Interviewer: A tryptophan on a strand stands out at this site on an RNase H type-1 domain-containing protein from Lactobacillaceae.

The target is: MIKLYTDAASKNNLSSAGILLVHDKKQIQLSQPLAAGDNHQAEFQAAIAGFKQALSQFANEETVFFYSDSQLVIDSLNKNYSKHYQELLAELNSLIDSFKLVVWQWVPEKDNKGAHQLALQGLKKLTK

The starting minibinder, 64 residues long, is: SLMETLAPILATLQRLYQEYQERARAAGDAGDPAAEATNARIADDYEAMVKTVSRLMVEELDSQ

The predicted pose of the binder on its target:
């Protein structure tokens, strides 16, 4: 199984993703610039980037456990609908559908600290 | 593991929740309030199941 944690951090119109992949007791820790936008767009883009990394690193037969502290991203997946972010949701769903089995769960920030710190580290690099 | 056992169950419940949400939206858009209410009630039941299984899986994650 693959555990995927994503988060986004934004400041002064700059955004970065934090991506944590856990597989076989090994961790892949990444940060990545995101296109400027609102905080909700940044969380969707972080999730999209995270699934792209999971797809590049692992077989699509592995079950993915996706964790996010974004209530909007998780609610949008649960409802398969987003009033304002439907195109981003559609891209996210396309990546999810490329895996045999994906489950998504909301987690509080205290349980997403790894991805949160990676997002902050990526943001720091952008604001230097 | 309990996480791997519950994953297919959660995935199935999540898809069923999505399905009945979509049916309720479609019935509402078609002006069929009886079908909208029926599908929304079924969706609420699956939402409750998703929340229950999700809580168990998060609690198991926190215990690891």
């Amino acid at each position: 199984m693959i555990k995927l944690y994503t988060d986004a951090a934004s400041k002064n119109n700059l955004s970065s993703a934090g991506i944590l992949l856990v597989h076989d007791k090994k961790q892949i820790q990444l940060s990545q610039p995101l296109a400027a936008g609102d905080n909700h767009q940044a969380e969707f883009q972080a999730a999209i980037a995270g699934f792209k990394q999971a797809l590049s690193q692992f077989a699509n037969e592995e079950t993915v456990f996706f964790y996010s502290d974004s209530q909007l991203v998780i609610d949008s997946l649960n409802k398969n609908y987003s009033k304002h972010y439907q195109e981003l949701l559609a891209e996210l769903n396309s990546l999810i559908d490329s895996f045999k089995l994906v489950v998504w769960q909301w987690v509080p920030e205290k349980d997403n600290k790894g991805a949160h710190q990676l997002a902050l580290q990526g943001l720091k690099k952008l604001t230097k | 593991s309990l996480m791997e056992t519950l994953a297919p169950i959660l995935a199935t419940l999540q898809r069923l929740y999505q399905e009945y949400q979509e049916r309720a939206r479609a019935a509402g858009d078609a002006g069929d309030p009886a079908a909208e209410a029926t599908n929304a009630r079924i969706a609420d039941d699956y939402e409750a199941m998703v929340k229950t299984v999700s809580r168990l899986m998060v609690e198991e994650l926190d215990s690891q």

How do they meet?

Designer: The binder's first helix lies across that tryptophan, target Trp104, while its second helix reaches target Phe65 and Gln105. Every structure and outcome here is a computed estimate, plausible but unmeasured. Each step makes swaps in the reference, the best binder so far, and is judged against it.

Interviewer: Binder Ala7, in the first helix, rests on target Phe65. Does A7E leave binding intact?

Designer: No, it impairs predicted binding. Glu7 hydrogen-bonds to target Thr63, but the binder shifts, and its Met3 and Pro8 leave target Phe65 and Leu101. The lost packing may outweigh the contacts gained.

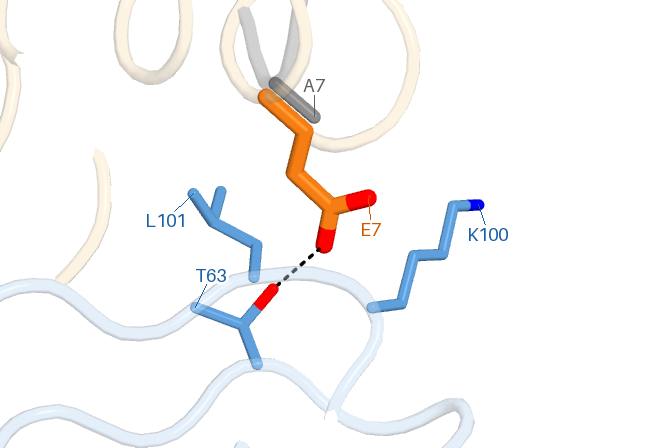
A7E near target Thr63, Lys100 and Leu101, with the old side chain gray, the new one orange and target residues blue. These views use one predicted model apiece and draw its polar contacts as dashes; the text goes by what most predictions agree on, which may be fewer bonds.

Interviewer: Further along that helix, Tyr17 touches target Asn78, while Arg25 bonds to the target's Lys79 backbone and leans on its Tyr81. Does Y17L+R25Q tend to improve or spoil binding?

Designer: It tends to spoil it badly in the prediction, leaving no reliable placement. Losing arginine's reach may matter, but the two effects cannot be separated.

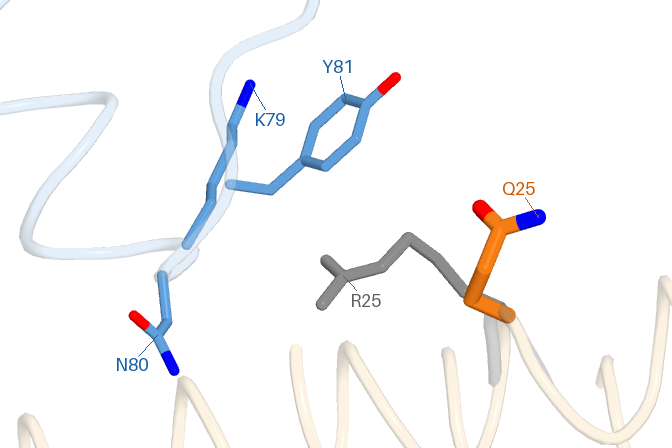
R25Q beside target Lys79, Asn80 and Tyr81.

Interviewer: Suppose someone swaps in M3V+R25E, changing that arginine and binder Met3, which lies against target Phe65. Is that an upgrade?

Designer: No, a large predicted downgrade, with no convincing arrangement. Contacts at both ends of the first helix may be weakening together.

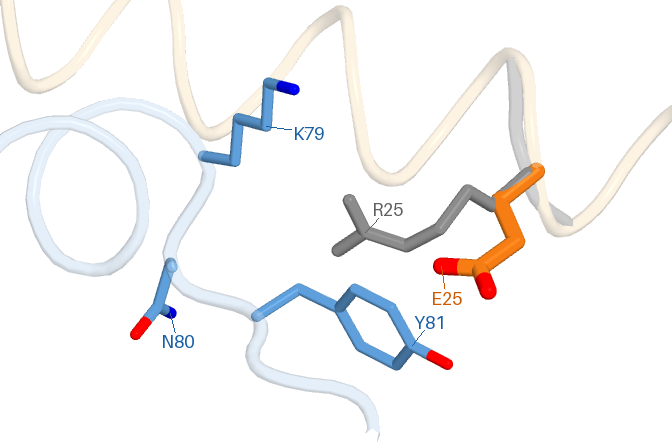
R25E near target Lys79, Asn80 and Tyr81.

Interviewer: Met57, in the binder's second helix, contacts target Phe65 and Gln105. Can R25Q+M57D, which also replaces that arginine, out-bind the reference?

Designer: No, it is predicted to fall far short, and its position is uncertain. A short, charged aspartate seems a poor partner for phenylalanine, though losing Arg25 may contribute.

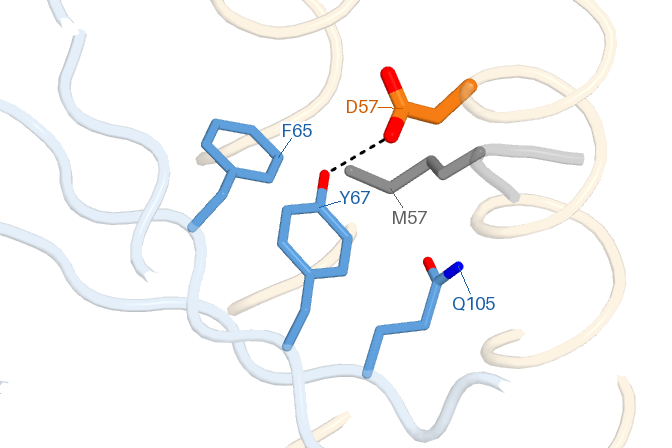
M57D beside target Phe65, Tyr67 and Gln105.

Interviewer: Binder Gln14, midway along the first helix, sits against target Trp104 and hydrogen-bonds to its backbone. Does Q14K bind less or more avidly?

Designer: Far less avidly, by prediction, with no dependable fit. Glutamine's amide both donates and accepts hydrogen bonds; lysine only donates and adds a charge, which probably suits this strand poorly.

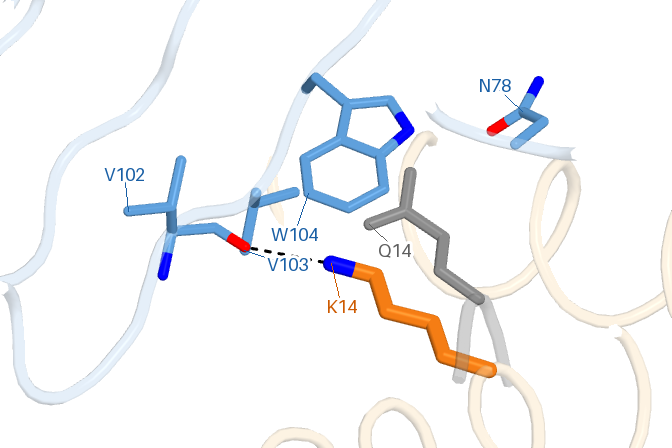
Q14K among target Asn78, Val102, Val103 and Trp104.

Interviewer: Back to binder Ala7, against target Phe65. Does A7L preserve binding?

Designer: No, predicted binding suffers, and the placement becomes doubtful. Leucine keeps the position nonpolar, so its bulk may be the trouble.

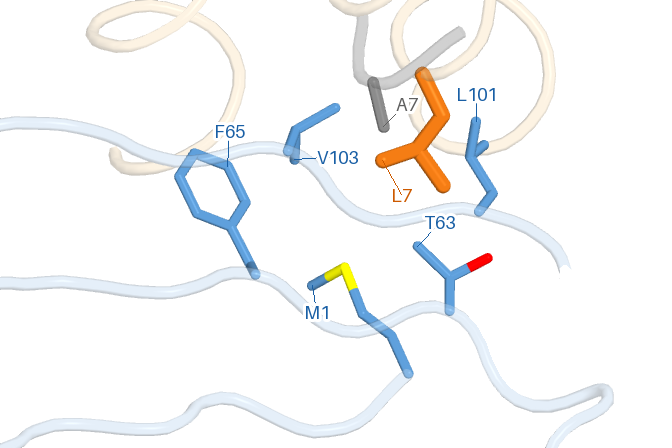
A7L near target Thr63, Phe65, Leu101 and Val103.

Interviewer: Binder Met3 also touches target Phe65. Is M3D likely to help or harm binding?

Designer: It is predicted to help, and becomes the reference. Asp3 still contacts Phe65 and forms a salt bridge with target Lys3, while binder Glu22 gains a hydrogen bond to target Asn80. Pairing opposite charges plausibly explains the gain.

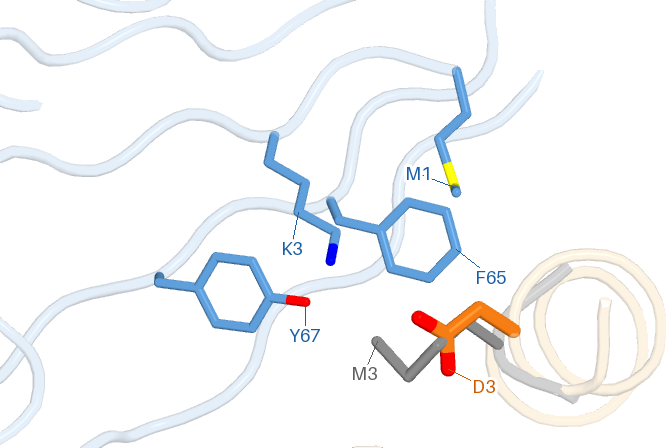
M3D beside target Met1, Lys3, Phe65 and Tyr67.

Interviewer: Suppose D3R+A7E replaces that bridging aspartate and the alanine on target Phe65. Would that be an upgrade?

Designer: No, a steep computed downgrade, without a trustworthy complex. Arginine may repel target Lys3, and A7E is already unfavorable alone in the starting binder.

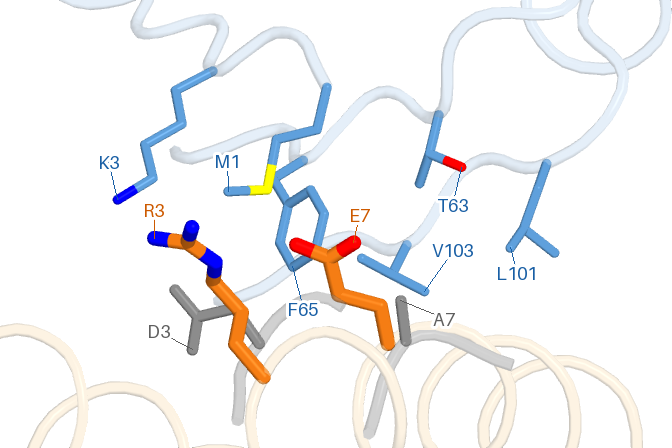
D3R+A7E near target Lys3, Thr63, Phe65 and Leu101.

Interviewer: Binder Glu4 only grazes target Met1, and binder Met57 rests on target Phe65. Can E4R+M57R beat the reference?

Designer: No, its predicted binding falls well short, with no clear docking. Charge at position 57 is again a suspect, although that swap is not isolated.

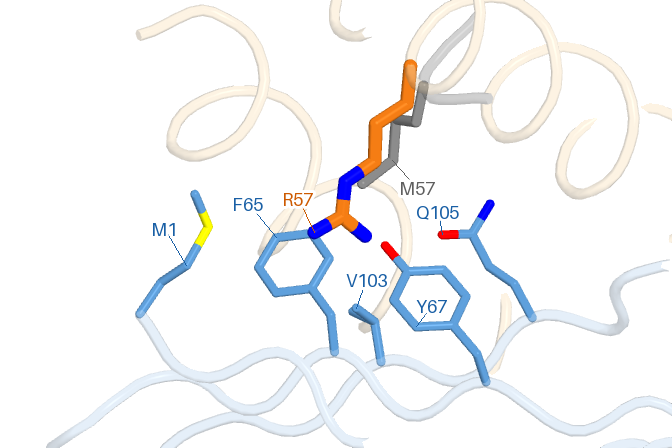
M57R near target Phe65, Tyr67, Val103 and Gln105.

Interviewer: Binder Tyr17 lies against target Asn78. Does Y17M hold the target less or more avidly?

Designer: More avidly, as modelled, so it is carried forward. Met17 touches the same asparagine. A slimmer, flexible chain may fit more easily, but the contacts do not explain the gain.

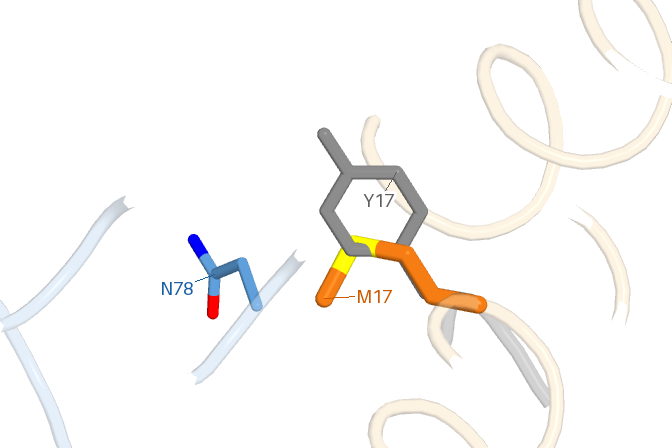
Y17M beside target Asn78.

Interviewer: Binder Ala7 and Gln14 still meet target Phe65 and Trp104, respectively. Does binding survive A7T+Q14W?

Designer: No, predicted binding is severely impaired, and no placement is credible. Tryptophan probably cannot reproduce glutamine's backbone bonding, while threonine's branching could also strain the helix.

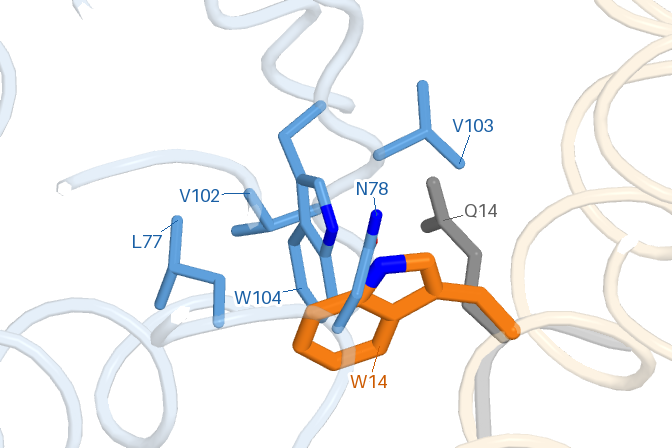
Q14W among target Leu77, Asn78, Val102 and Trp104.

Interviewer: Gln18, on the binder's first helix, bonds to the target's Leu77 backbone and touches its Asn80 and Trp104. Does A7E+Q18R, also replacing the alanine on target Phe65, improve or spoil binding?

Designer: It improves predicted binding, and both swaps stay. Arg18 keeps those contacts and adds a hydrogen bond to target Asn93; Glu7 bonds to target Thr63 and touches Leu101. The binder shifts, its Gln14 gaining a bond to the target's Val102 backbone and its Asp3 leaving Phe65. Arginine's reach is a tempting explanation, but Glu7 may also behave differently in this background.

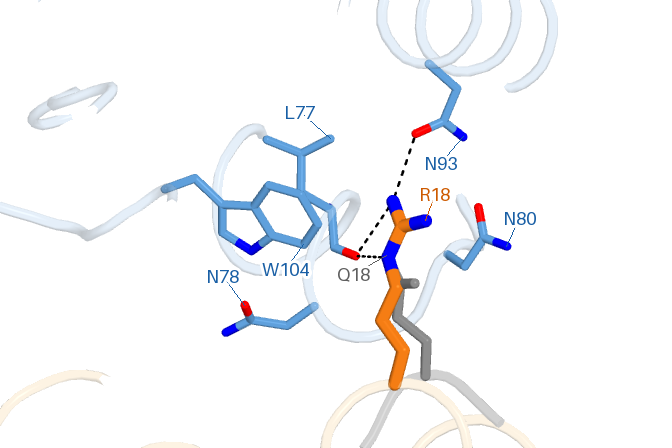
Q18R among target Leu77, Asn80, Asn93 and Trp104.

Interviewer: With binder Gln14 now bonded to the backbone of target Val102 and Trp104, would Q14K be an upgrade?

Designer: No, again a large predicted downgrade, with the docking unresolved. The strand's backbone seems to need an amide partner in either arrangement.

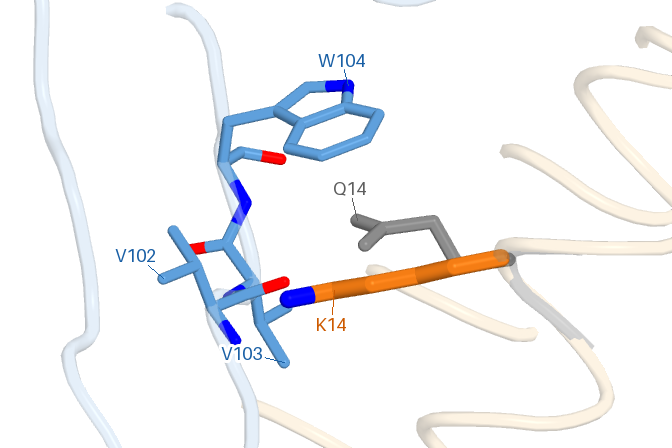
Q14K beside target Val102, Val103 and Trp104.

Interviewer: Binder Arg18 bonds to target Leu77 and Asn93, while binder Arg25 now just leans on target Tyr81. Can R18E+R25L out-bind the reference?

Designer: No, it is expected to fall far short, and has no secure placement. Glutamate cannot donate a hydrogen bond to a backbone carbonyl, which may matter alongside the loss of Arg25.

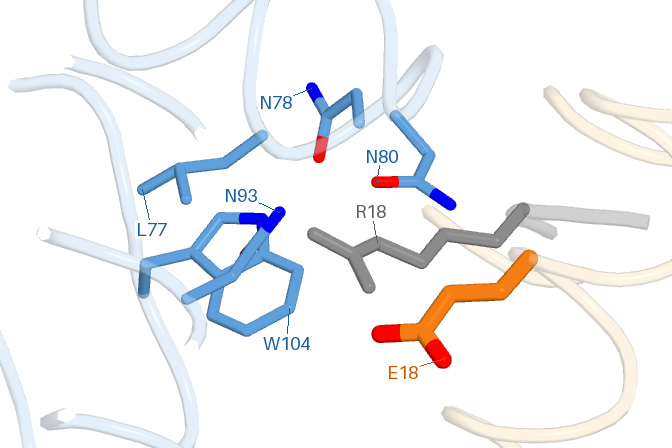
R18E near target Leu77, Asn80, Asn93 and Trp104.

Interviewer: Binder Met17 touches target Asn78. Is M17Q a less or more avid binder?

Designer: About equally avid in the prediction, so methionine stays. Gln17 keeps the contact and bonds to Asn78's backbone, and binder Arg25 regains its bond to target Lys79. New hydrogen bonds may merely repay the cost of displacing water.

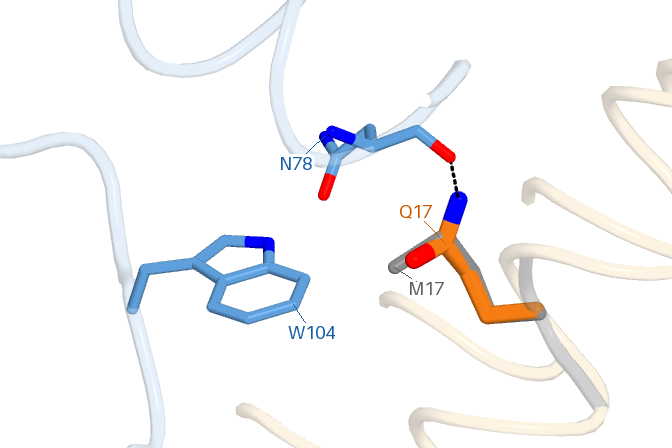
M17Q beside target Asn78 and Trp104.

Interviewer: Lys51, in the binder's second helix, brushes target Gln105, and its terminal Gln64 scarcely reaches target Lys25. Does K51R+Q64V leave binding intact?

Designer: Yes, predicted binding is essentially untouched, and neither swap is kept. Arg51 bonds to the backbone of target Trp106, and Val64's backbone bonds to Lys25. These contacts may be too peripheral to matter.

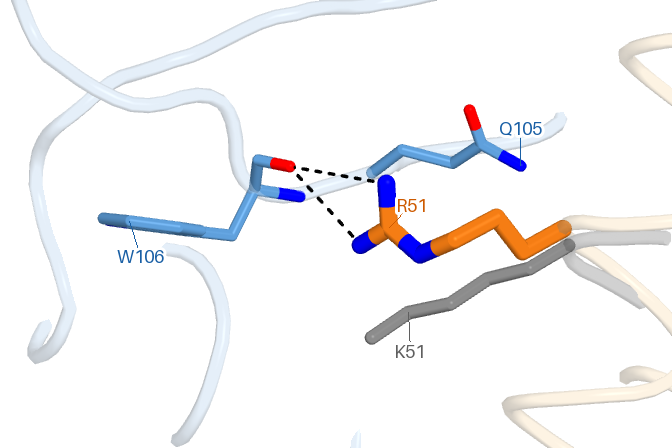
K51R beside target Gln105 and Trp106.

Interviewer: Binder Glu7 meets target Thr63 and Leu101, and Gln21 on the same helix touches target Asn78 and Lys79. Does E7D+Q21Y tend to help or hurt?

Designer: It helps predicted binding and becomes the reference. Both positions keep their partners. Binder Met17 gains target Trp104 and binder Arg25 bonds to Lys79 again, while binder Leu10 and Ser54 lose contacts with target Phe65 and Gln105. Tyrosine's broad ring, the shorter acid, or both may seat the helix better.

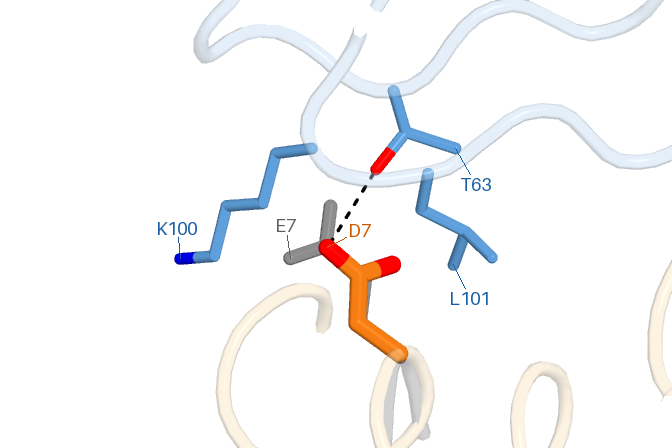
E7D near target Thr63, Lys100 and Leu101.

Interviewer: Suppose R25E alone replaces the arginine touching target Lys79 and Tyr81. An upgrade?

Designer: No, a predicted downgrade. Glu25 finds no lasting partner, although binder Leu10 and Ser54 pick up target Phe65. Glutamate presumably lacks the length and hydrogen-bond donors this spot calls for.

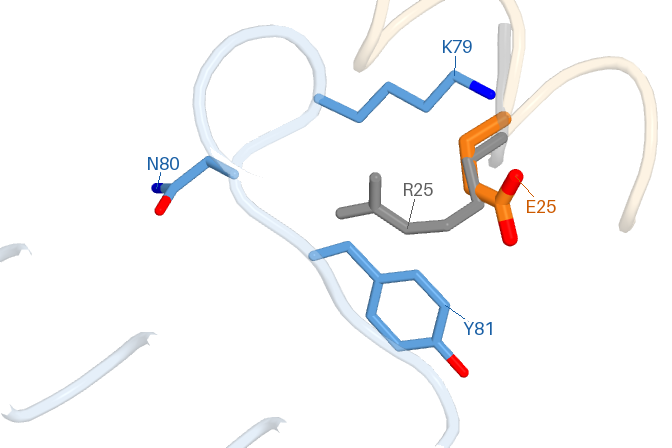
R25E beside target Lys79, Asn80 and Tyr81.

Interviewer: Binder Gln14 bonds to target Val102 and Trp104, and binder Met17 contacts target Asn78 and Trp104. Can Q14I+M17W outdo the reference?

Designer: No, computed binding falls far short, and the binder sits differently. Ile14 meets target Leu101 and Val103, while Trp17 moves onto target Phe65, Tyr67, Val103 and Gln105. The new packing apparently cannot replace the original backbone bonds.

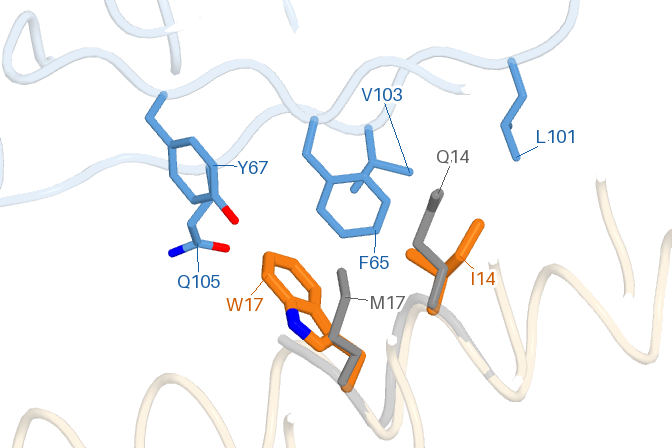
Q14I+M17W near target Phe65, Tyr67, Leu101, Val103 and Gln105.

Interviewer: Which design ranks highest overall?

Designer: The one carrying M3D+A7D+Y17M+Q18R+Q21Y, predicted to bind far better than the start, with a confidently modelled interface.

Its sequence is: SLDETLDPILATLQRLMREYYERARAAGDAGDPAAEATNARIADDYEAMVKTVSRLMVEELDSQ

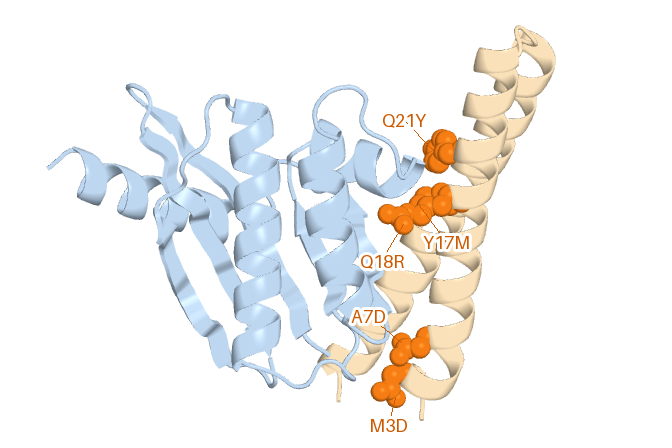
The final complex, with the target pale blue, the binder pale orange and side chains differing from the start as orange spheres.

Interviewer: What does this target want from a binder?

Designer: The predictions favor a first helix that hydrogen-bonds to the target's backbone: Gln14 to target Val102 and Trp104, Arg18 to target Leu77, and Arg25 to target Lys79. Nearby, they favor flexible methionine or glutamine at binder position 17. Tyr21 and a short acid at 7 complete that face, though they, like Arg18, are supported only by paired swaps.

An acid at binder position 3 is favored too, although in the final complex binder Asp62 supplies the salt bridge to target Lys3. The binder's nonpolar Leu10, Met57, Val58 and Leu61 cover the target's Val103, Phe65 and Met1.

The predictions argue against replacing Gln14, putting leucine at 7 or placing an acid at 25, and, less certainly, against an acid at 18, a positive charge at 3 or either charge at 57.